Client: The target is an IPT/TIG domain-containing protein from Gemmatimonas: MIRPAPGRFSLCRRTRWIVPVLMLSLGVACRRAAPGDSAPPAVLEVSPEPIVVRAGQPNDVTIRGTGFDATANTVTVGSVILTAVVSSRGGTVIALSLPDRVPSGGGAAPMLWSPGRYALTVSNGRGSSAPVMVTIQEPR

The starting nanobody, numbered sequentially, is: QLQLVESGGGLVQAGGSMRLSCAASGSILYFAVGWHRQAPGKQRELVAAIGDDGTKYDDSVKGRFTISRDNTKNTVYLQMNSLKVEDTAVYYCARGQGSSFDSAYWGQGTQVTVSS

Predicted structure:
Amino acid sequence: MIRPAPGRFSLCRRTRWIVPVLMLSLGVACRRAAPGDSAPPAVLEVSPEPIVVRAGQPNDVTIRGTGFDATANTVTVGSVILTAVVSSRGGTVIALSLPDRVPSGGGAAPMLWSPGRYALTVSNGRGSSAPVMVTIQEPR
Amino acid sequence: QLQLVESGGGLVQAGGSMRLSCAASGSILYFAVGWHRQAPGKQRELVAAIGDDGTKYDDSVKGRFTISRDNTKNTVYLQMNSLKVEDTAVYYCARGQGSSFDSAYWGQGTQVTVSS
């Protein structure tokens, strides 16, 4: 527990008396920023599910979660990496259009998405989210 | 399919006012929407944008132009006051894709001509 990265504790100040019981000692008077302020982003929901990808149209998804940066998120869906992604609602919503084609690697032309399940993550200066699985389908 | 349709352009005398509308056929909620303009022989430039965190304006239009949106109508407006001849351009509405560097979905444009 206790430690983590930023090492200053002098700001504490605070209460003039020490709680006499060790288990109640609140050395946490120099509280770190709230977990949401320094915690990695987290993805709670991605909609729609499934995501139906159509060529020549916006393929909009909404990612709900916490800890998104205002402007500097990276969203990864399988091999697709979208950078400089903005968020809304105090870092809790990302609205994003998926491309209709994915990179093929090695300079080959992009290919249509293969239907299937893909890991989606959000990363920013606070770290990376745990992956959330999304389903990508063709139009019926 | 998302379509953006601009309206409200035309001819106006310098010092006049004009309001442009951009109607979207699909949701613009949470996406940034902006107005860009392109004068003959010049590159397209951002005029104003509206997003969740507020509005942005090019310095040349601050205090004269106001962008607003009505999410219930999926429509974004550009109120242009104190128009100058140098405001003459084709004005395009654009919705972003969620990244500040992504391409946008563009409308067809509406001509604004300011006569001296």

Consultant: Every structure and binding outcome here is predicted rather than measured.

Client: Should a binder variant with L to F at position 29, Y to D at 30 and Y to G at 105 be avoided? In CDR1, L29 grazes target A95, and Y30 rests on target S88, R89 and V93. In CDR3, Y105 meets target P58.

Consultant: Yes, predicted binding drops sharply. No reliable pose emerges. Losing the tyrosines' packing may be responsible, but the mutations can't be separated.

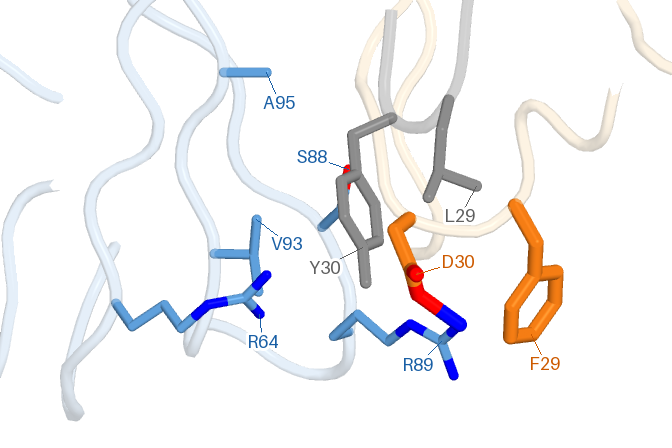
Positions 30 (Y to D) and 29 (L to F), old side chains gray and new orange, with target S88, R89, V93 and A95 in blue. These views use one predicted model apiece and draw its polar contacts as dashes; the description keeps to bonds found in a majority of the models.

Client: What's the binding outcome of K to N at position 56, a CDR2 site without lasting target contact?

Consultant: No meaningful predicted shift. The pose moves, but asparagine makes no lasting contact either, which probably explains it.

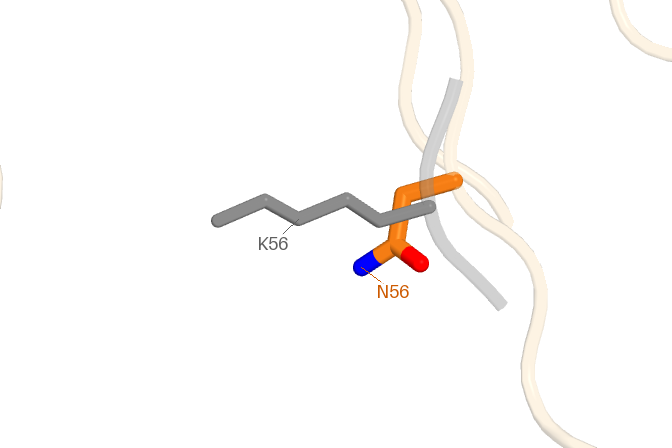
K to N at position 56, with no target residue close enough to draw.

Client: Is F to W at position 31 bad news for binding? This CDR1 ring lies against target D60, A95 and L96.

Consultant: No, the prediction is neutral. Tryptophan also reaches target S97, but binder R95 and Q97 lose their hydrogen bonds to that serine, perhaps cancelling the gain.

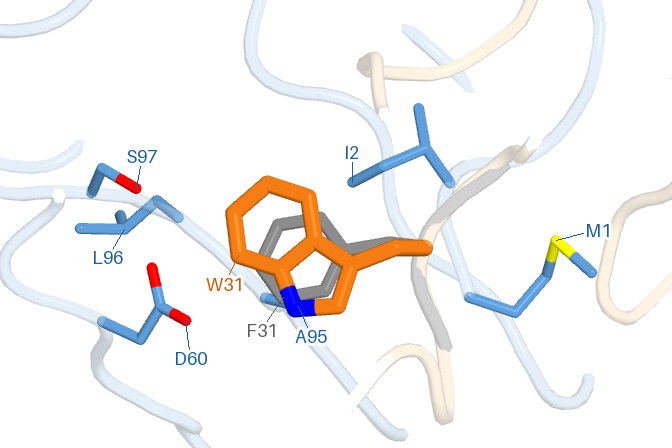
F to W at position 31, with target D60, A95, L96 and S97.

Client: Should I avoid combining Y to G at position 30, Q to T at 97 and S to P at 99? Y30 covers target S88, R89 and V93. In CDR3, Q97 makes a backbone hydrogen bond with target S97, and S99 skims target T83, A84 and V85.

Consultant: Yes, modelled binding falls steeply, leaving no dependable pose. Removing the Y30 ring is one plausible cause. The starting design remains the current lead.

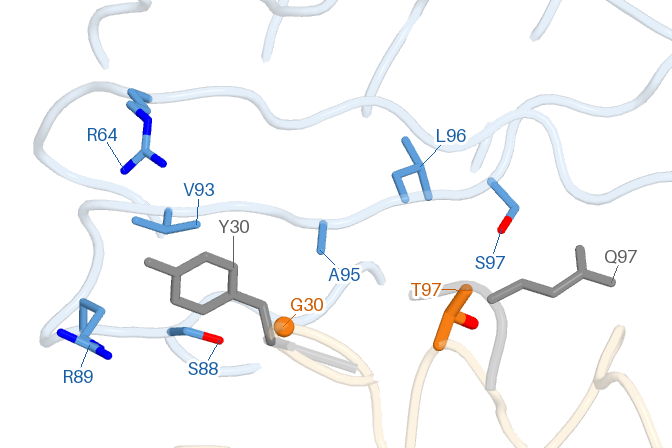
Positions 97 (Q to T) and 30 (Y to G), with target S88, R89, V93 and S97.

Client: What comes of K to N at position 56, Q to Y at 97 and S to P at 99? Of these, only Q97 has substantial contact, with target S97.

Consultant: A predicted improvement, making this variant the current lead. In a shifted pose, Y97 lies on target L82, V85 and L96, and takes over binder G98's backbone hydrogen bond to target V86. P99 touches only lightly. An aromatic ring covering that hydrophobic patch plausibly helps, though the mutations come together.

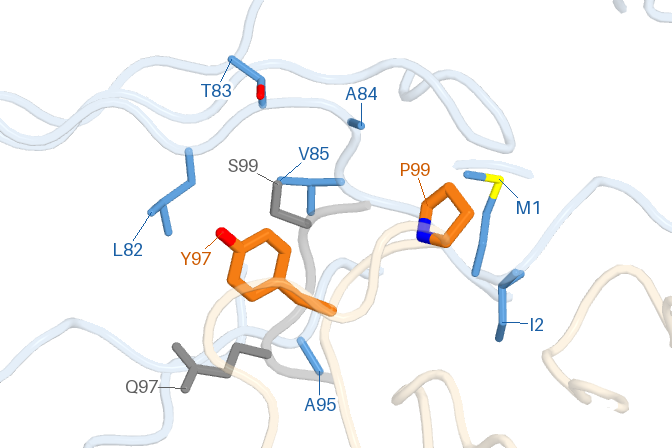
Positions 97 (Q to Y) and 99 (S to P), with target L82, A84 and V85.

Client: Frankly, is Y to Q at position 30, the ring on target S88, R89 and V93, bad news?

Consultant: Yes, predicted binding suffers badly. Glutamine keeps only the S88 contact, suggesting that a broad ring is needed to span this surface.

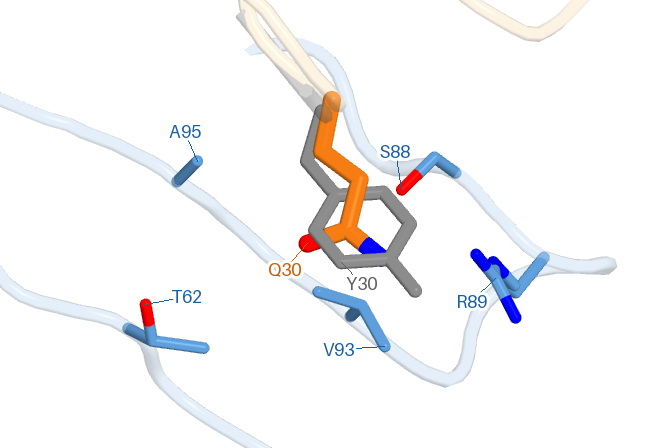
Y to Q at position 30, with target S88, R89 and V93.

Client: Should L to Y at position 29, Y to N at 30 and D to Y at 53 be avoided? Besides Y30's contacts, L29 brushes target A95, and CDR2's D53 brushes target A70.

Consultant: Yes, computed binding drops heavily, without a trustworthy pose. Losing Y30 could suffice, judging by the glutamine variant.

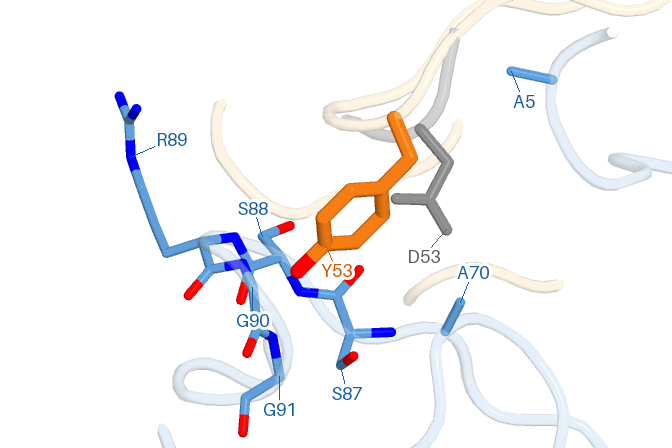
D to Y at position 53, with target A70, S87, S88 and R89.

Client: What's the outcome of D to F at position 53 with R to H at 95? D53 grazes target A70, while CDR3's R95 forms a salt bridge with target D60 and a hydrogen bond to target S97.

Consultant: A large predicted reduction, with no credible pose. Histidine, shorter and mostly uncharged, probably can't sustain the salt bridge, though bulk at 53 may also hurt.

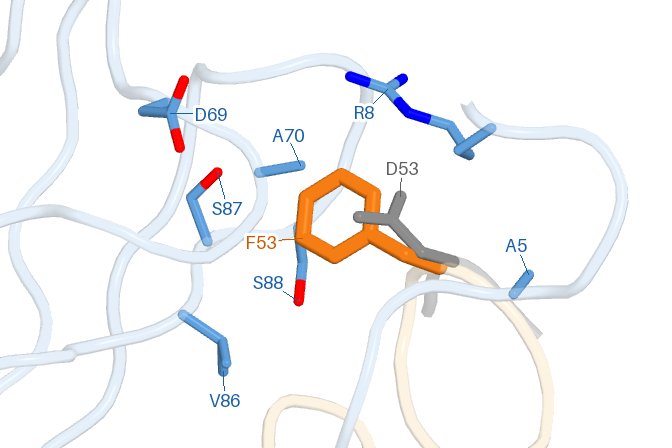
D to F at position 53, with target D69, A70 and S88.

Client: Is L to S at position 29 with A to V at 32 bad news? L29 skims target A95, and A32 has no persistent contact.

Consultant: No, good news: predicted binding rises, and this becomes the current lead. S29 still skims A95, while V32 now sits against target V86. That hydrophobic contact may explain the gain, but neither mutation is tested alone.

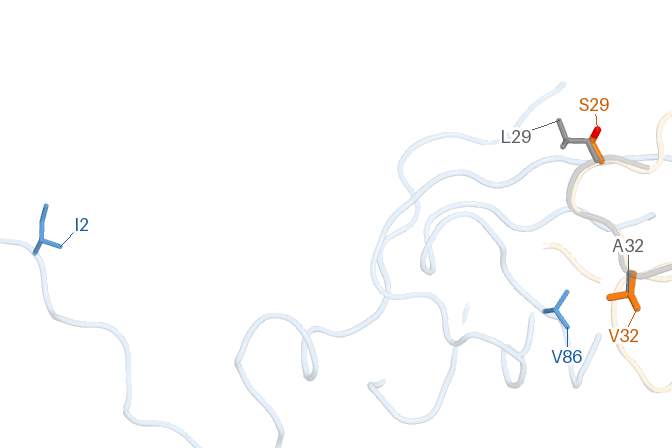
Positions 32 (A to V) and 29 (L to S), with target I2 and V86.

Client: Should D to Q at position 52, which leans on target S88 from CDR2, be avoided?

Consultant: Yes, expected binding drops. Glutamine hydrogen-bonds to target S88 and the backbone of R89, and binder Y30 gains a bond to R89, so the contacts don't explain the loss.

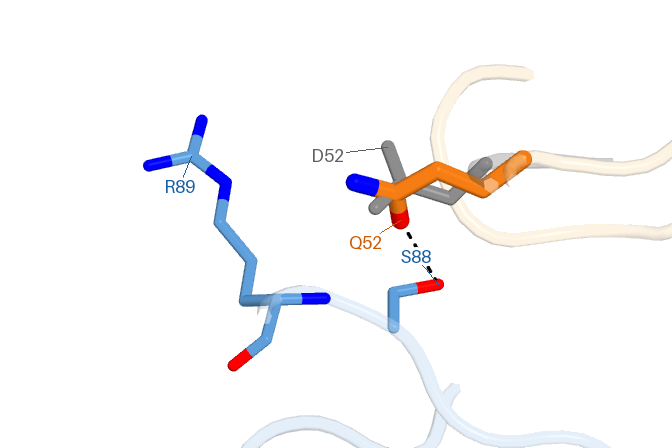
D to Q at position 52, with target S88 and R89.

Client: What follows from G to V at position 98 with Y to I at 105? G98 brushes target A84 and V86, and Y105 lies against target Q57 and P58.

Consultant: A large reduction in predicted binding. I105 keeps only P58. As the pose shifts, binder L2 leaves target P58, and Y97 leaves target L82 and V85. That lost packing apparently outweighs gains that include a salt bridge from binder D52 to target R89.

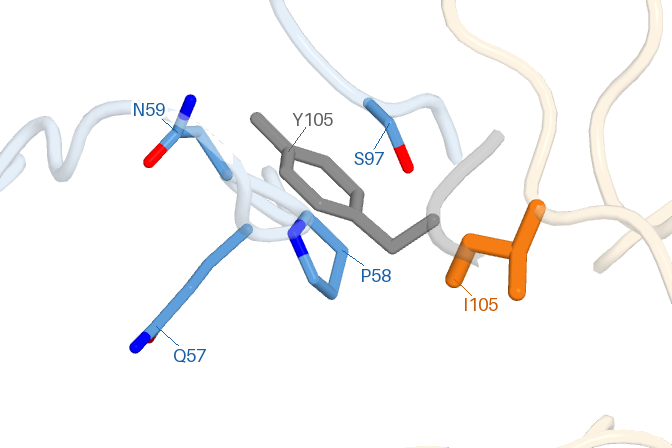
Y to I at position 105, with target Q57 and P58.

Client: Is Y to T at position 97 bad news? The tyrosine covers target L82, V85 and L96.

Consultant: Yes, modelled binding suffers. Threonine keeps the backbone bond to target V86 and the L96 contact but loses L82 and V85, suggesting that the ring's reach matters.

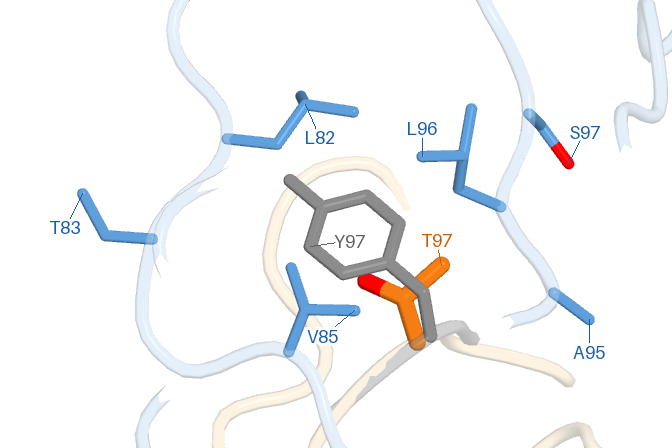
Y to T at position 97, with target L82, V85 and L96.

Client: Should I avoid pairing that same mutation with Y to G at position 30, the residue on target S88, R89 and V93?

Consultant: Yes, predicted binding drops sharply. G30 merely grazes target V86 and A95. Threonine at 97 costs less alone, so the extra damage points to the missing Y30 ring.

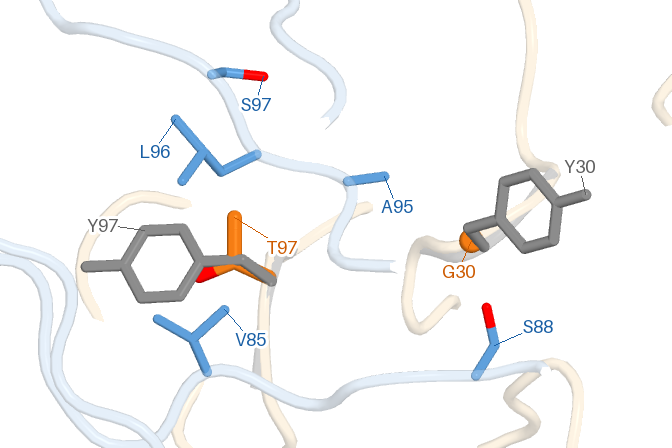
Positions 97 (Y to T) and 30 (Y to G), with target V85, S88 and L96.

Client: What's the binding outcome of D to N at position 52, against target S88?

Consultant: A predicted reduction. Asparagine keeps that contact. Since both neutral amides do worse, aspartate's negative charge near target R89 may matter.

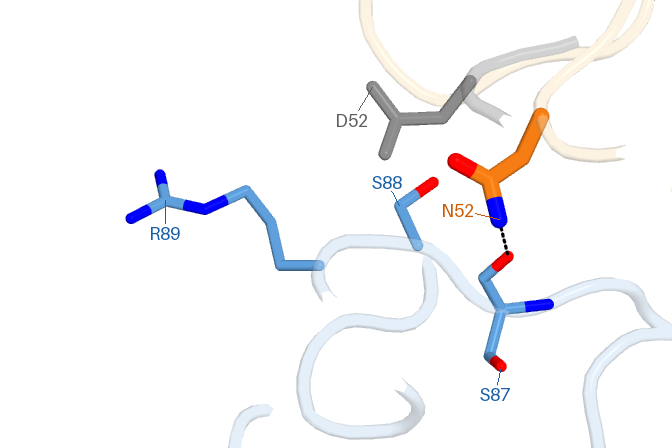
D to N at position 52, with target S87, S88 and R89.

Client: Is G to T at position 98, in light contact with target A84 and V86, bad news?

Consultant: No, computed binding rises, making this the current lead. T98 settles on target A84. Binder Y30 gains a backbone hydrogen bond to target S88, Y97 reaches target S97, and P99 meets target T71, suggesting a better-seated loop. Similarly shaped valine came with a mutation at 105, so it offers no clean comparison.

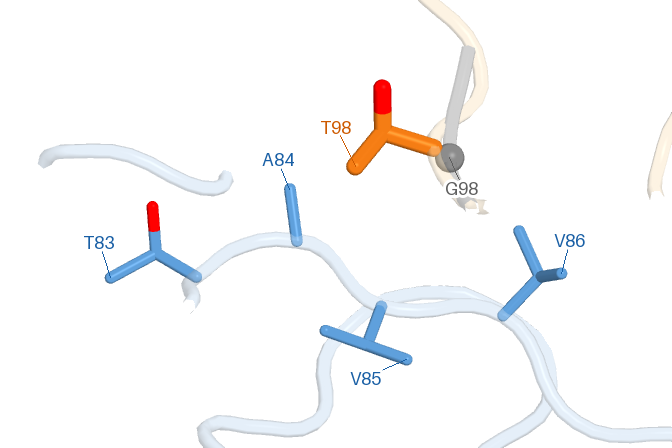
G to T at position 98, with target T83, A84, V85 and V86.

Client: Which variant is best overall?

Consultant: That one, predicted to bind far better than the start. It carries S29, V32, N56, Y97, T98 and P99: QLQLVESGGGLVQAGGSMRLSCAASGSISYFVVGWHRQAPGKQRELVAAIGDDGTNYDDSVKGRFTISRDNTKNTVYLQMNSLKVEDTAVYYCARGYTPSFDSAYWGQGTQVTVSS

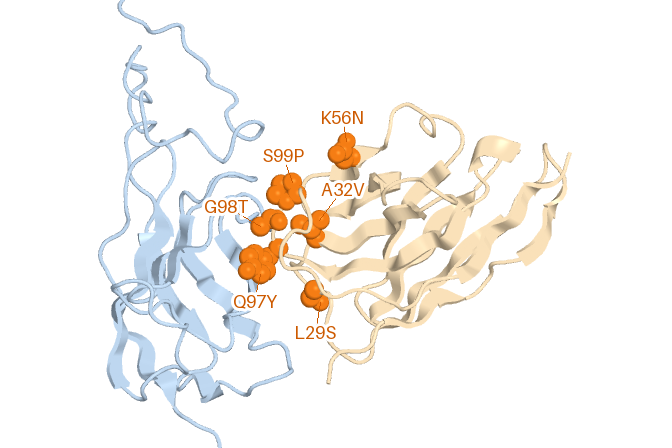
The final complex, target pale blue and binder pale orange, with mutated side chains as orange spheres.

Client: What does this target want from a binder?

Consultant: The predictions favor tyrosine at 30 across target S88, R89 and V93, tyrosine at 97 over target L82, V85 and L96, aspartate at 52 near target R89, and threonine at 98 on target A84. With less direct support, they favor an aromatic at 31, valine at 32 against target V86, arginine at 95 paired with target D60, and tyrosine at 105 on target P58. They argue against trading the rings at 30 or 97 for smaller residues, or neutralizing position 52, even for extra hydrogen bonds.